# Designing a minibinder for a clostridial 4Fe-4S binding protein

Target, a 4Fe-4S binding protein from Clostridia: MTCHFKILLNEKWCKDCGICAAYCPKTVLVINEMKKLIVAGEEKCIGCGLCEFRCPDMAITVEKREVK

Starting binder: PSKDELKAIAVDTVRMEADTMRDTLKRNGNDVDSPKVQKAIDAMKKFPDDVENGKISVEDGIDELADIFDETDVDQMKHAARVLRKFGDMIKNS

Here is the predicted structure of the unmutated complex.
Amino acid sequence: MTCHFKILLNEKWCKDCGICAAYCPKTVLVINEMKKLIVAGEEKCIGCGLCEFRCPDMAITVEKREVK
Amino acid sequence: PSKDELKAIAVDTVRMEADTMRDTLKRNGNDVDSPKVQKAIDAMKKFPDDVENGKISVEDGIDELADIFDETDVDQMKHAARVLRKFGDMIKNS
Repeated sequence: MTCHFKILLNEKWCKDCGICAAYCPKTVLVINEMKKLIVAGEEKCIGCGLCEFRCPDMAITVEKREVK
Repeated sequence: PSKDELKAIAVDTVRMEADTMRDTLKRNGNDVDSPKVQKAIDAMKKFPDDVENGKISVEDGIDELADIFDETDVDQMKHAARVLRKFGDMIKNS
């Protein structure tokens, strides 16, 4: 019975710049060794929206999700 | 983050993105030559100075930018307007 957040990444718009990963306080978003953005820890997301706002390509949406 | 930190992030972000917005829109296939897109970019460039000079609050400037972005008829800009409004609400509620 907790609320979780879903990170929706528009892969068409995303250019793997890494700005969102730098601003994520919970290390939900990371750039891997191949310089590709991945969602590595979605369950840790606190819904702060910093990644959404800082993305210069507007490729990220943070949605609040109902969970058991 | 604190209210002051969110405000600083807003100003820094808009300043940075004003220089890249046209290129971002162009590489995603959007019409970037319209007066409405130019108005939006001009507003992004003006926003940091207006805030720093005390002409407008961060919160009011964000709302104004979002309205201008919505007027562009560009889906990516309309998405940006929604993101702007969400961030503005976060500042107001912090």

Every structure and every verdict on binding here is computed, not measured.

## 1. Gln76Thr + Ala80Thr

The starting binder is the first reference, the design to beat. In its fourth helix, Gln76 lies against target Trp13 and hydrogen-bonds to the Asp57 backbone, while Ala80 rests on target Met58.

The variant is predicted to diminish binding, and no reliable pose emerges. Threonine may be too short at 76, too bulky at 80, or unfavorable for the helix.

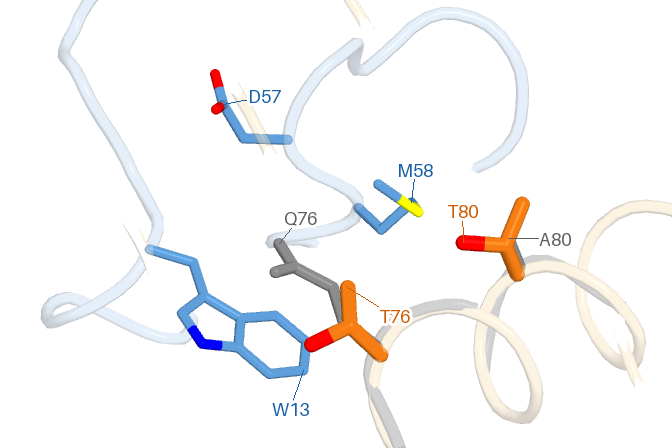
Gln76Thr + Ala80Thr overlaid on the reference pose near target Trp13, Asp57 and Met58, with old side chains gray, new ones orange and target residues blue. Here and below, any dashes link polar atoms that lie close in one sampled model; a bond that most other predictions lack is treated as absent in the text.

## 2. Pro1Arg + Lys86Gly + Phe87Asp

The binder's terminal Pro1 grazes target Leu50. In helix 4, Lys86 forms a salt bridge with target Glu52 and a hydrogen bond to the Val62 backbone, and Phe87 covers target Leu50 and Phe53.

This variant scores below the reference, with its placement uncertain. Removing a salt bridge and bringing a charge to a hydrophobic patch are both plausible costs.

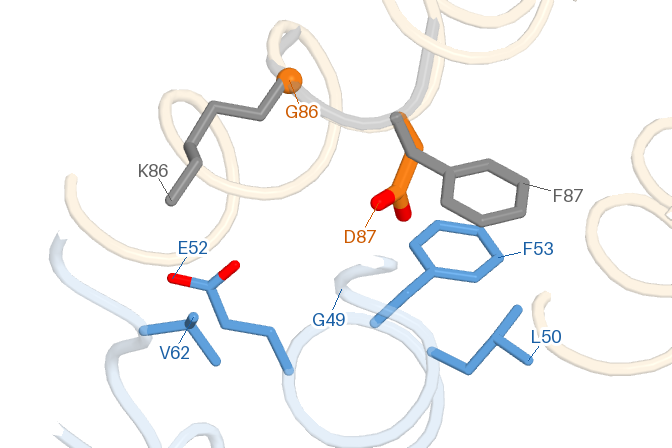
Lys86Gly + Phe87Asp overlaid on the reference pose near target Leu50, Glu52, Phe53 and Val62.

## 3. Glu17Gln + His79Lys

Glu17, in binder helix 1, skims target residues Phe53 to Pro56. His79, in helix 4, contacts target Trp13 and Met58 and hydrogen-bonds to the latter's backbone.

The pair is predicted to boost binding and becomes the reference. Lys79 keeps those contacts and adds hydrogen bonds to target Thr61 and the Ile60 backbone, while Gln17 still touches only lightly. Lysine's reach probably helps, though removing the charge at 17 may also contribute.

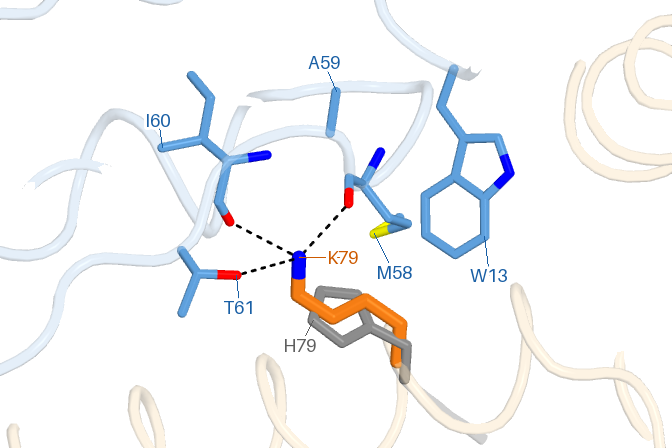
His79Lys beside target Trp13, Met58, Ile60 and Thr61.

## 4. Thr13Ile + Gln17Met + Gln76Lys

Binder Thr13, in helix 1, touches target Phe53 and hydrogen-bonds to Arg54. Gln17 brushes the same stretch, and Gln76 engages target Trp13 and Asp57.

The variant underperforms badly in silico. Lys76 gains a salt bridge to target Asp57, but Ile13 loses the hydrogen bond, Met17 finds no lasting partner, and binder Ile9 and Ala10 leave Phe53. The losses along helix 1 seem to outweigh the new charge pair.

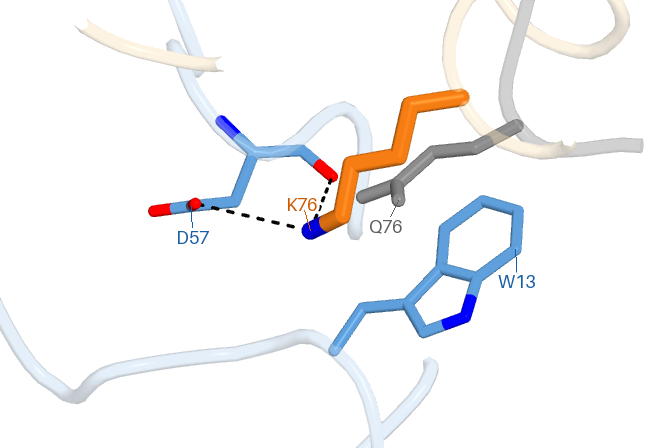
Gln76Lys with target Trp13 and Asp57.

## 5. Arg27Gln + Asn28Ile

In binder helix 1, Arg27 lies along target Lys15 and forms a salt bridge with Asp57. Asn28 touches target Trp13 and hydrogen-bonds to Lys15.

A much weaker binder is expected, and the model cannot place it reliably. Glutamine lacks the charge and isoleucine the polar group, so both links are presumably lost.

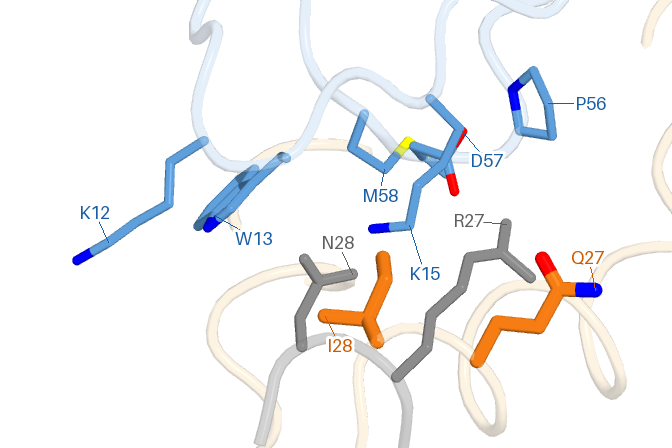
Arg27Gln + Asn28Ile near target Trp13, Lys15 and Asp57.

## 6. Thr24Asp + Asn28Asp + Asp75Asn

Thr24, in binder helix 1, sits against target Asp57, and Asn28 meets target Trp13 and Lys15. Asp75, in helix 4, just reaches Trp13.

These edits are predicted to destabilize the complex severely, leaving no dependable pose. Repulsion between the new Asp24 and target Asp57 is one likely cause.

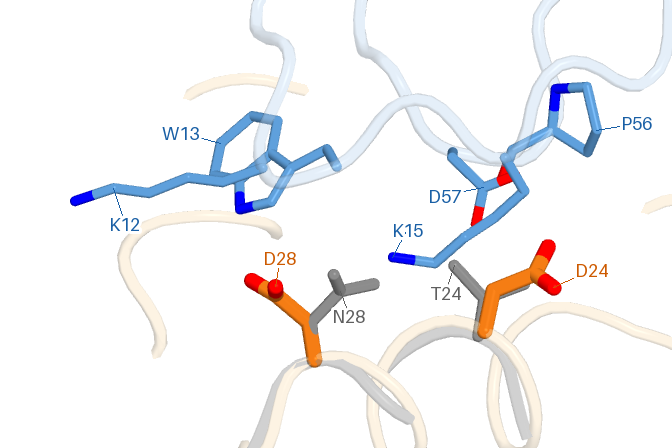
Thr24Asp + Asn28Asp overlaid on the reference pose near target Trp13, Lys15 and Asp57.

## 7. Asn28Ile + Lys79Gly + Lys86Thr

All three original binder residues make hydrogen bonds: Asn28 to target Lys15, Lys79 to Met58, Ile60 and Thr61, and Lys86 to Val62. Lys86 also pairs with target Glu52.

The variant scores far below the reference and has no well-defined pose. The replacements probably cannot sustain these links, and glycine may loosen helix 4.

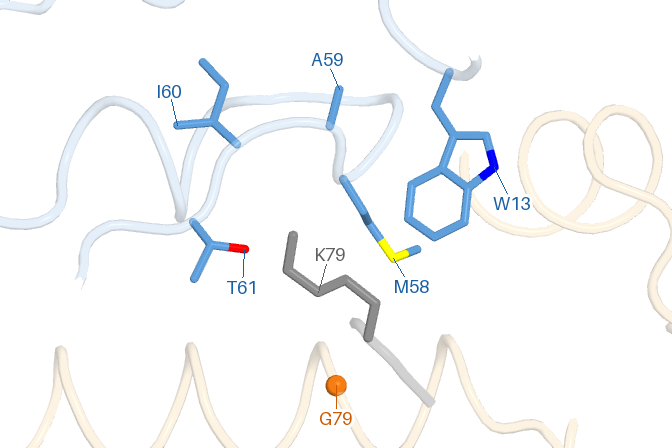
Lys79Gly near target Trp13, Met58, Ile60 and Thr61.

## 8. Gln76Arg + Lys79Leu

Binder Gln76 and Lys79 both lean on target Trp13, and both hydrogen-bond to the target backbone.

Predicted binding diminishes. Arg76 keeps its bond to target Asp57 and gains contact with Met58. Leu79 still packs against Trp13 and Met58 but makes no hydrogen bonds, suggesting that packing alone is insufficient here.

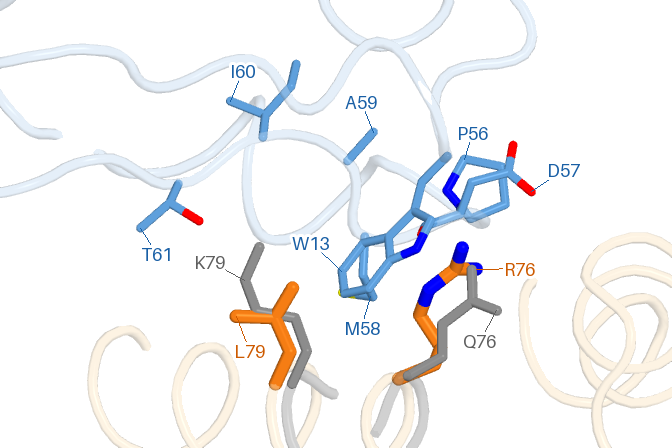
Gln76Arg + Lys79Leu with target Trp13 and residues Pro56 to Thr61.

## 9. Ile9Tyr + Lys79Trp

Ile9, in binder helix 1, nestles against target Leu50 and Phe53. Lys79 stretches from target Trp13 to Thr61.

The variant is expected to be a weaker binder. Its pose shifts, with Tyr9 retaining only target Leu50 and Trp79 only Met58, while binder Ala10, Arg27 and Gln76 also lose contacts. One or both rings may be too bulky for the original fit.

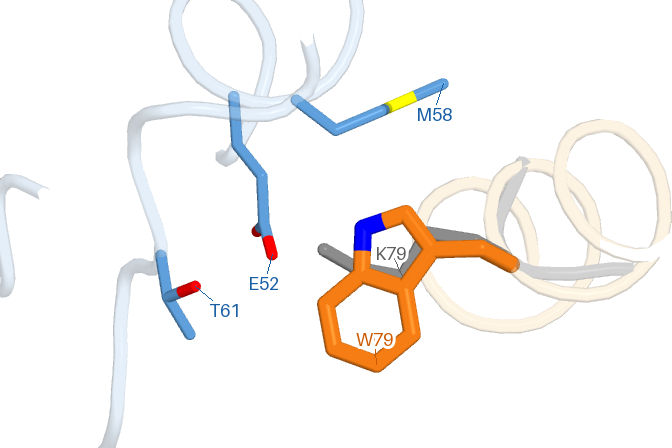
Lys79Trp near target Glu52, Met58 and Thr61, with the old binder overlaid on the new pose.

## 10. Lys86Glu + Met90Glu

Binder Lys86 engages target Glu52 and Val62. One helical turn further on, Met90 rests on target Cys48.

In silico, the pair underperforms. Glu86 puts a negative charge beside target Glu52, and Glu90 scarcely reaches Cys48. Turning attraction into repulsion probably explains part of the decline.

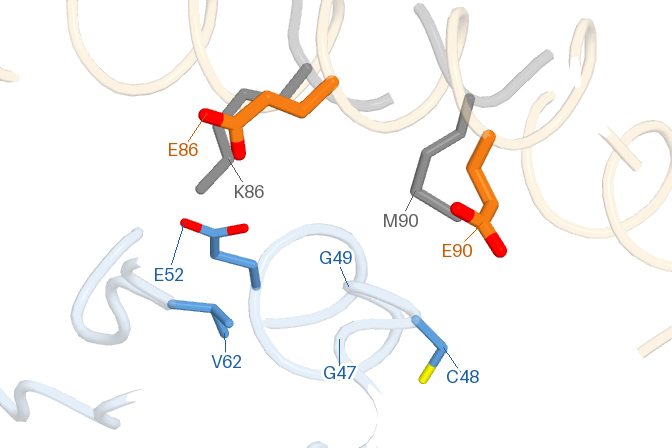
Lys86Glu + Met90Glu near target Cys48, Glu52 and Val62.

## 11. Val83Asn

Val83, in binder helix 4, packs against Glu52 and Phe53 in a helix of the target.

This edit is predicted to stabilize the complex and is carried forward. Asn83 gives up Phe53 but hydrogen-bonds to the Glu52 backbone, which valine's side chain cannot do. That bond likely supplies the gain, even though binder Lys79 loses its bonds to target Met58 and Thr61.

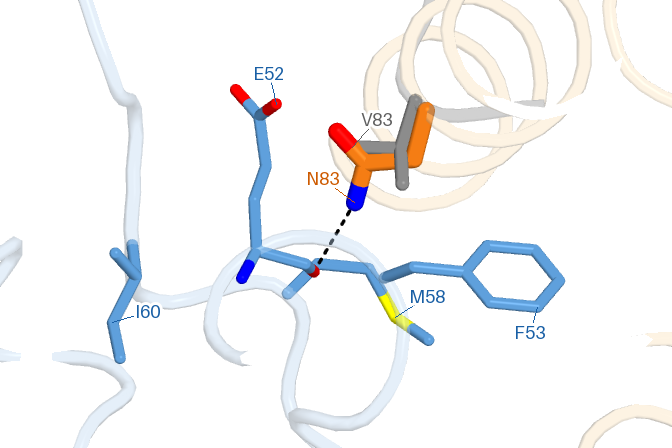
Val83Asn with target Glu52, Phe53, Met58 and Ile60.

## 12. Thr20Ser + Thr24Ser + Asp75Leu

In binder helix 1, Thr20 has no consistent target partner and Thr24 abuts target Asp57. Asp75 grazes target Trp13.

The variant outperforms the reference in silico and replaces it. Ser24 hydrogen-bonds to target Asp57, while Ser20 and Leu75 only brush Pro56 and Trp13, respectively. A small hydroxyl donor suits a carboxylate, but the gain cannot be assigned to one edit.

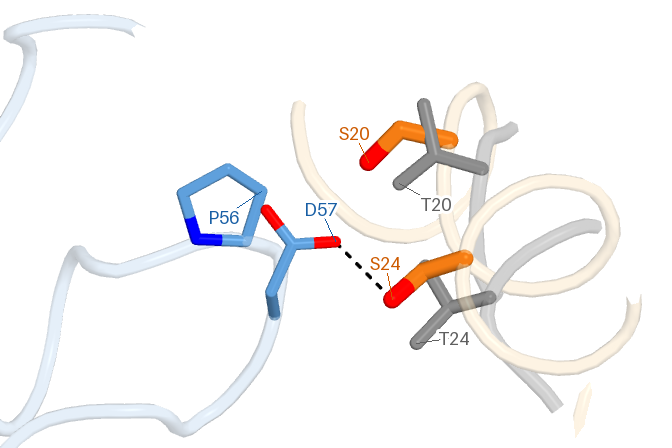
Thr20Ser + Thr24Ser beside target Pro56 and Asp57.

## 13. Ile9Glu + Leu75Trp + Lys86Tyr

Binder Ile9 contacts target Phe53, Leu75 skims Trp13, and Lys86 holds Glu52 and the Val62 backbone.

Binding is predicted to diminish sharply. Glu9 forms a salt bridge with target Arg54, Trp75 packs against Trp13, and Tyr86 hydrogen-bonds to the Gly47 backbone. These gains apparently cannot offset losing the Phe53 contact, the lysine's polar links, and binder Gln17's bonds to the Arg54 and Cys55 backbone.

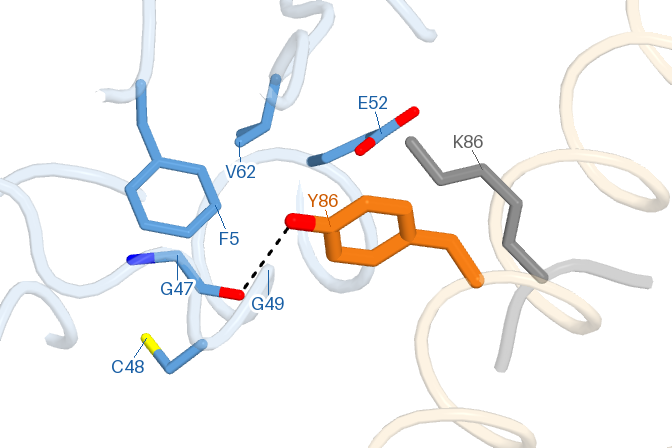
Lys86Tyr near target Gly47, Gly49, Glu52 and Val62.

## 14. Thr13His + Gln17Leu + Asn83Gln

Binder Thr13 hydrogen-bonds to target Arg54. In this reference, Gln17 bonds to the target backbone from Phe53 to Cys55, and Asn83 to that of Glu52.

The variant scores far lower. Gln83 keeps its bond, but His13 trades target Arg54 for the Phe53 backbone and Leu17 loses its hydrogen bonds. Binder Ala10 and Leu84 also leave Phe53, and Lys79 loses a salt bridge to Glu52. As in variant 4, disturbing positions 13 and 17 may be the main cost.

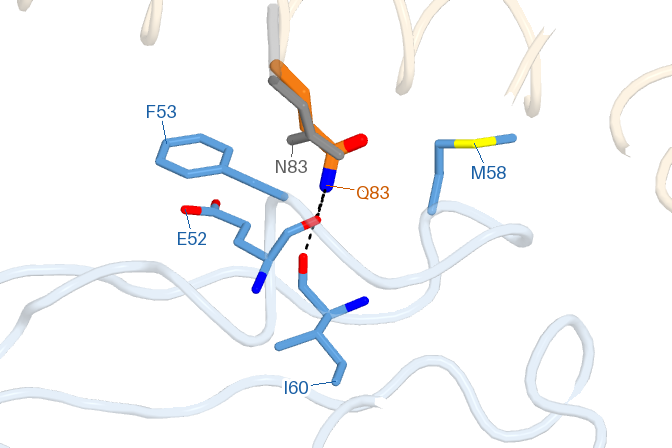
Asn83Gln with target Glu52, Phe53, Met58 and Ile60.

## 15. Ser20Met + Gln76Phe

Binder Ser20 lightly touches target Pro56. Gln76 contacts target Trp13 and Met58 and bonds to the Asp57 backbone.

A weaker binder is expected. Met20 packs against Pro56 as binder Gln17 loses that contact, and Phe76 keeps its neighbors but forfeits the hydrogen bond. That loss may matter, although variants 4 and 8 keep the bond and still underperform.

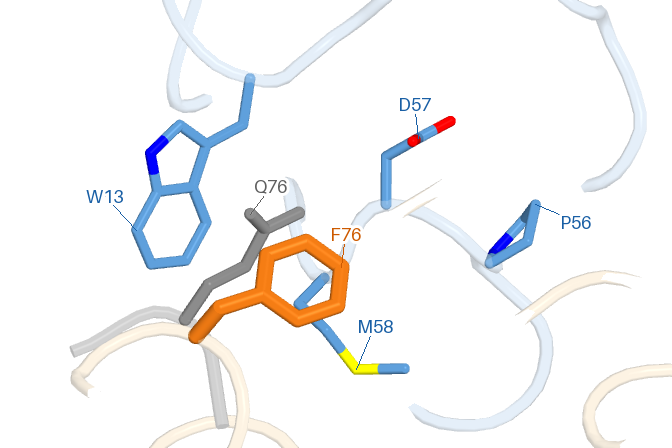
Gln76Phe among target Trp13, Pro56, Asp57 and Met58.

## 16. Phe69Asn + Phe87Trp

Phe69, in binder helix 3, makes no persistent target contact. Phe87 rests on target Phe53.

The pair is predicted to boost binding and is kept. Trp87 spreads across target Gly49, Leu50 and Phe53, and binder Met16 gains Arg54 and Pro56, although Gln17 loses backbone bonds to Phe53 and Arg54. The larger ring probably covers the hydrophobic patch better. Asn69 stays off the interface, but an indirect contribution remains possible.

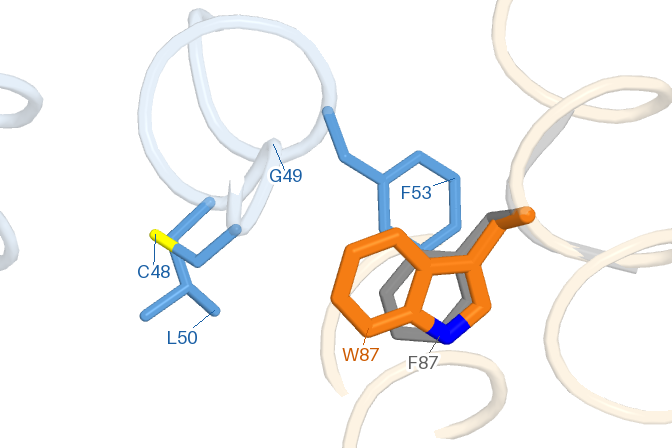
Phe87Trp against target Gly49, Leu50 and Phe53.

## The final design and the target's preferences

Variant 16 is the best design, scoring far above the start with a confidently predicted interface. It carries Glu17Gln + Thr20Ser + Thr24Ser + Phe69Asn + Asp75Leu + His79Lys + Val83Asn + Phe87Trp.

Final binder: PSKDELKAIAVDTVRMQADSMRDSLKRNGNDVDSPKVQKAIDAMKKFPDDVENGKISVEDGIDELADINDETDVLQMKKAARNLRKWGDMIKNS

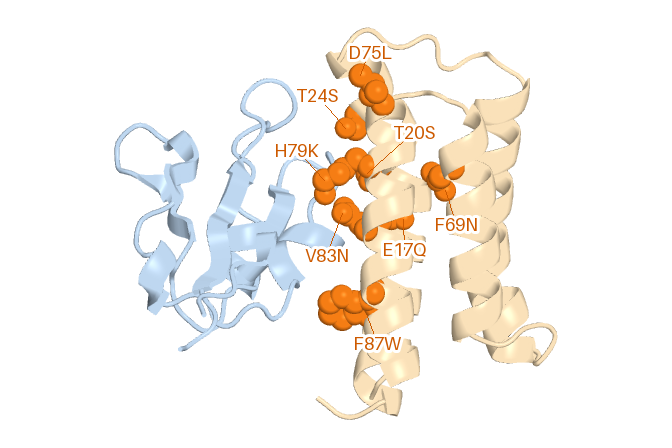
The final complex, with the target pale blue, the binder pale orange and side chains that differ from the start as orange spheres.

The predictions favor hydrophobic cover for the target's Leu50 and Phe53 patch, supplied by binder Ile9, Ala10, Leu84 and Trp87. They favor lysines at binder positions 79 and 86, which pair with target Glu52 and reach the Ile60 and Val62 backbone. Between them, asparagine at 83 bonds to the Glu52 backbone, the only gain traced to a single edit.

Target Asp57 is well served by polar donors: binder Ser24, Arg27 and Gln76. Target Arg54 takes binder Asp12 and Thr13, while target Trp13 and Met58 lie against binder residues 75, 76, 79 and 80, with Gln17 and Asn28 alongside.

Although most edits are tested in groups, the predictions argue against acidic residues facing target Glu52, Asp57 or Phe53, and against replacing the polar side chains at binder positions 13, 17, 28, 76 and 79 with hydrophobic ones. A new contact seems to be of little value when established ones are lost with it.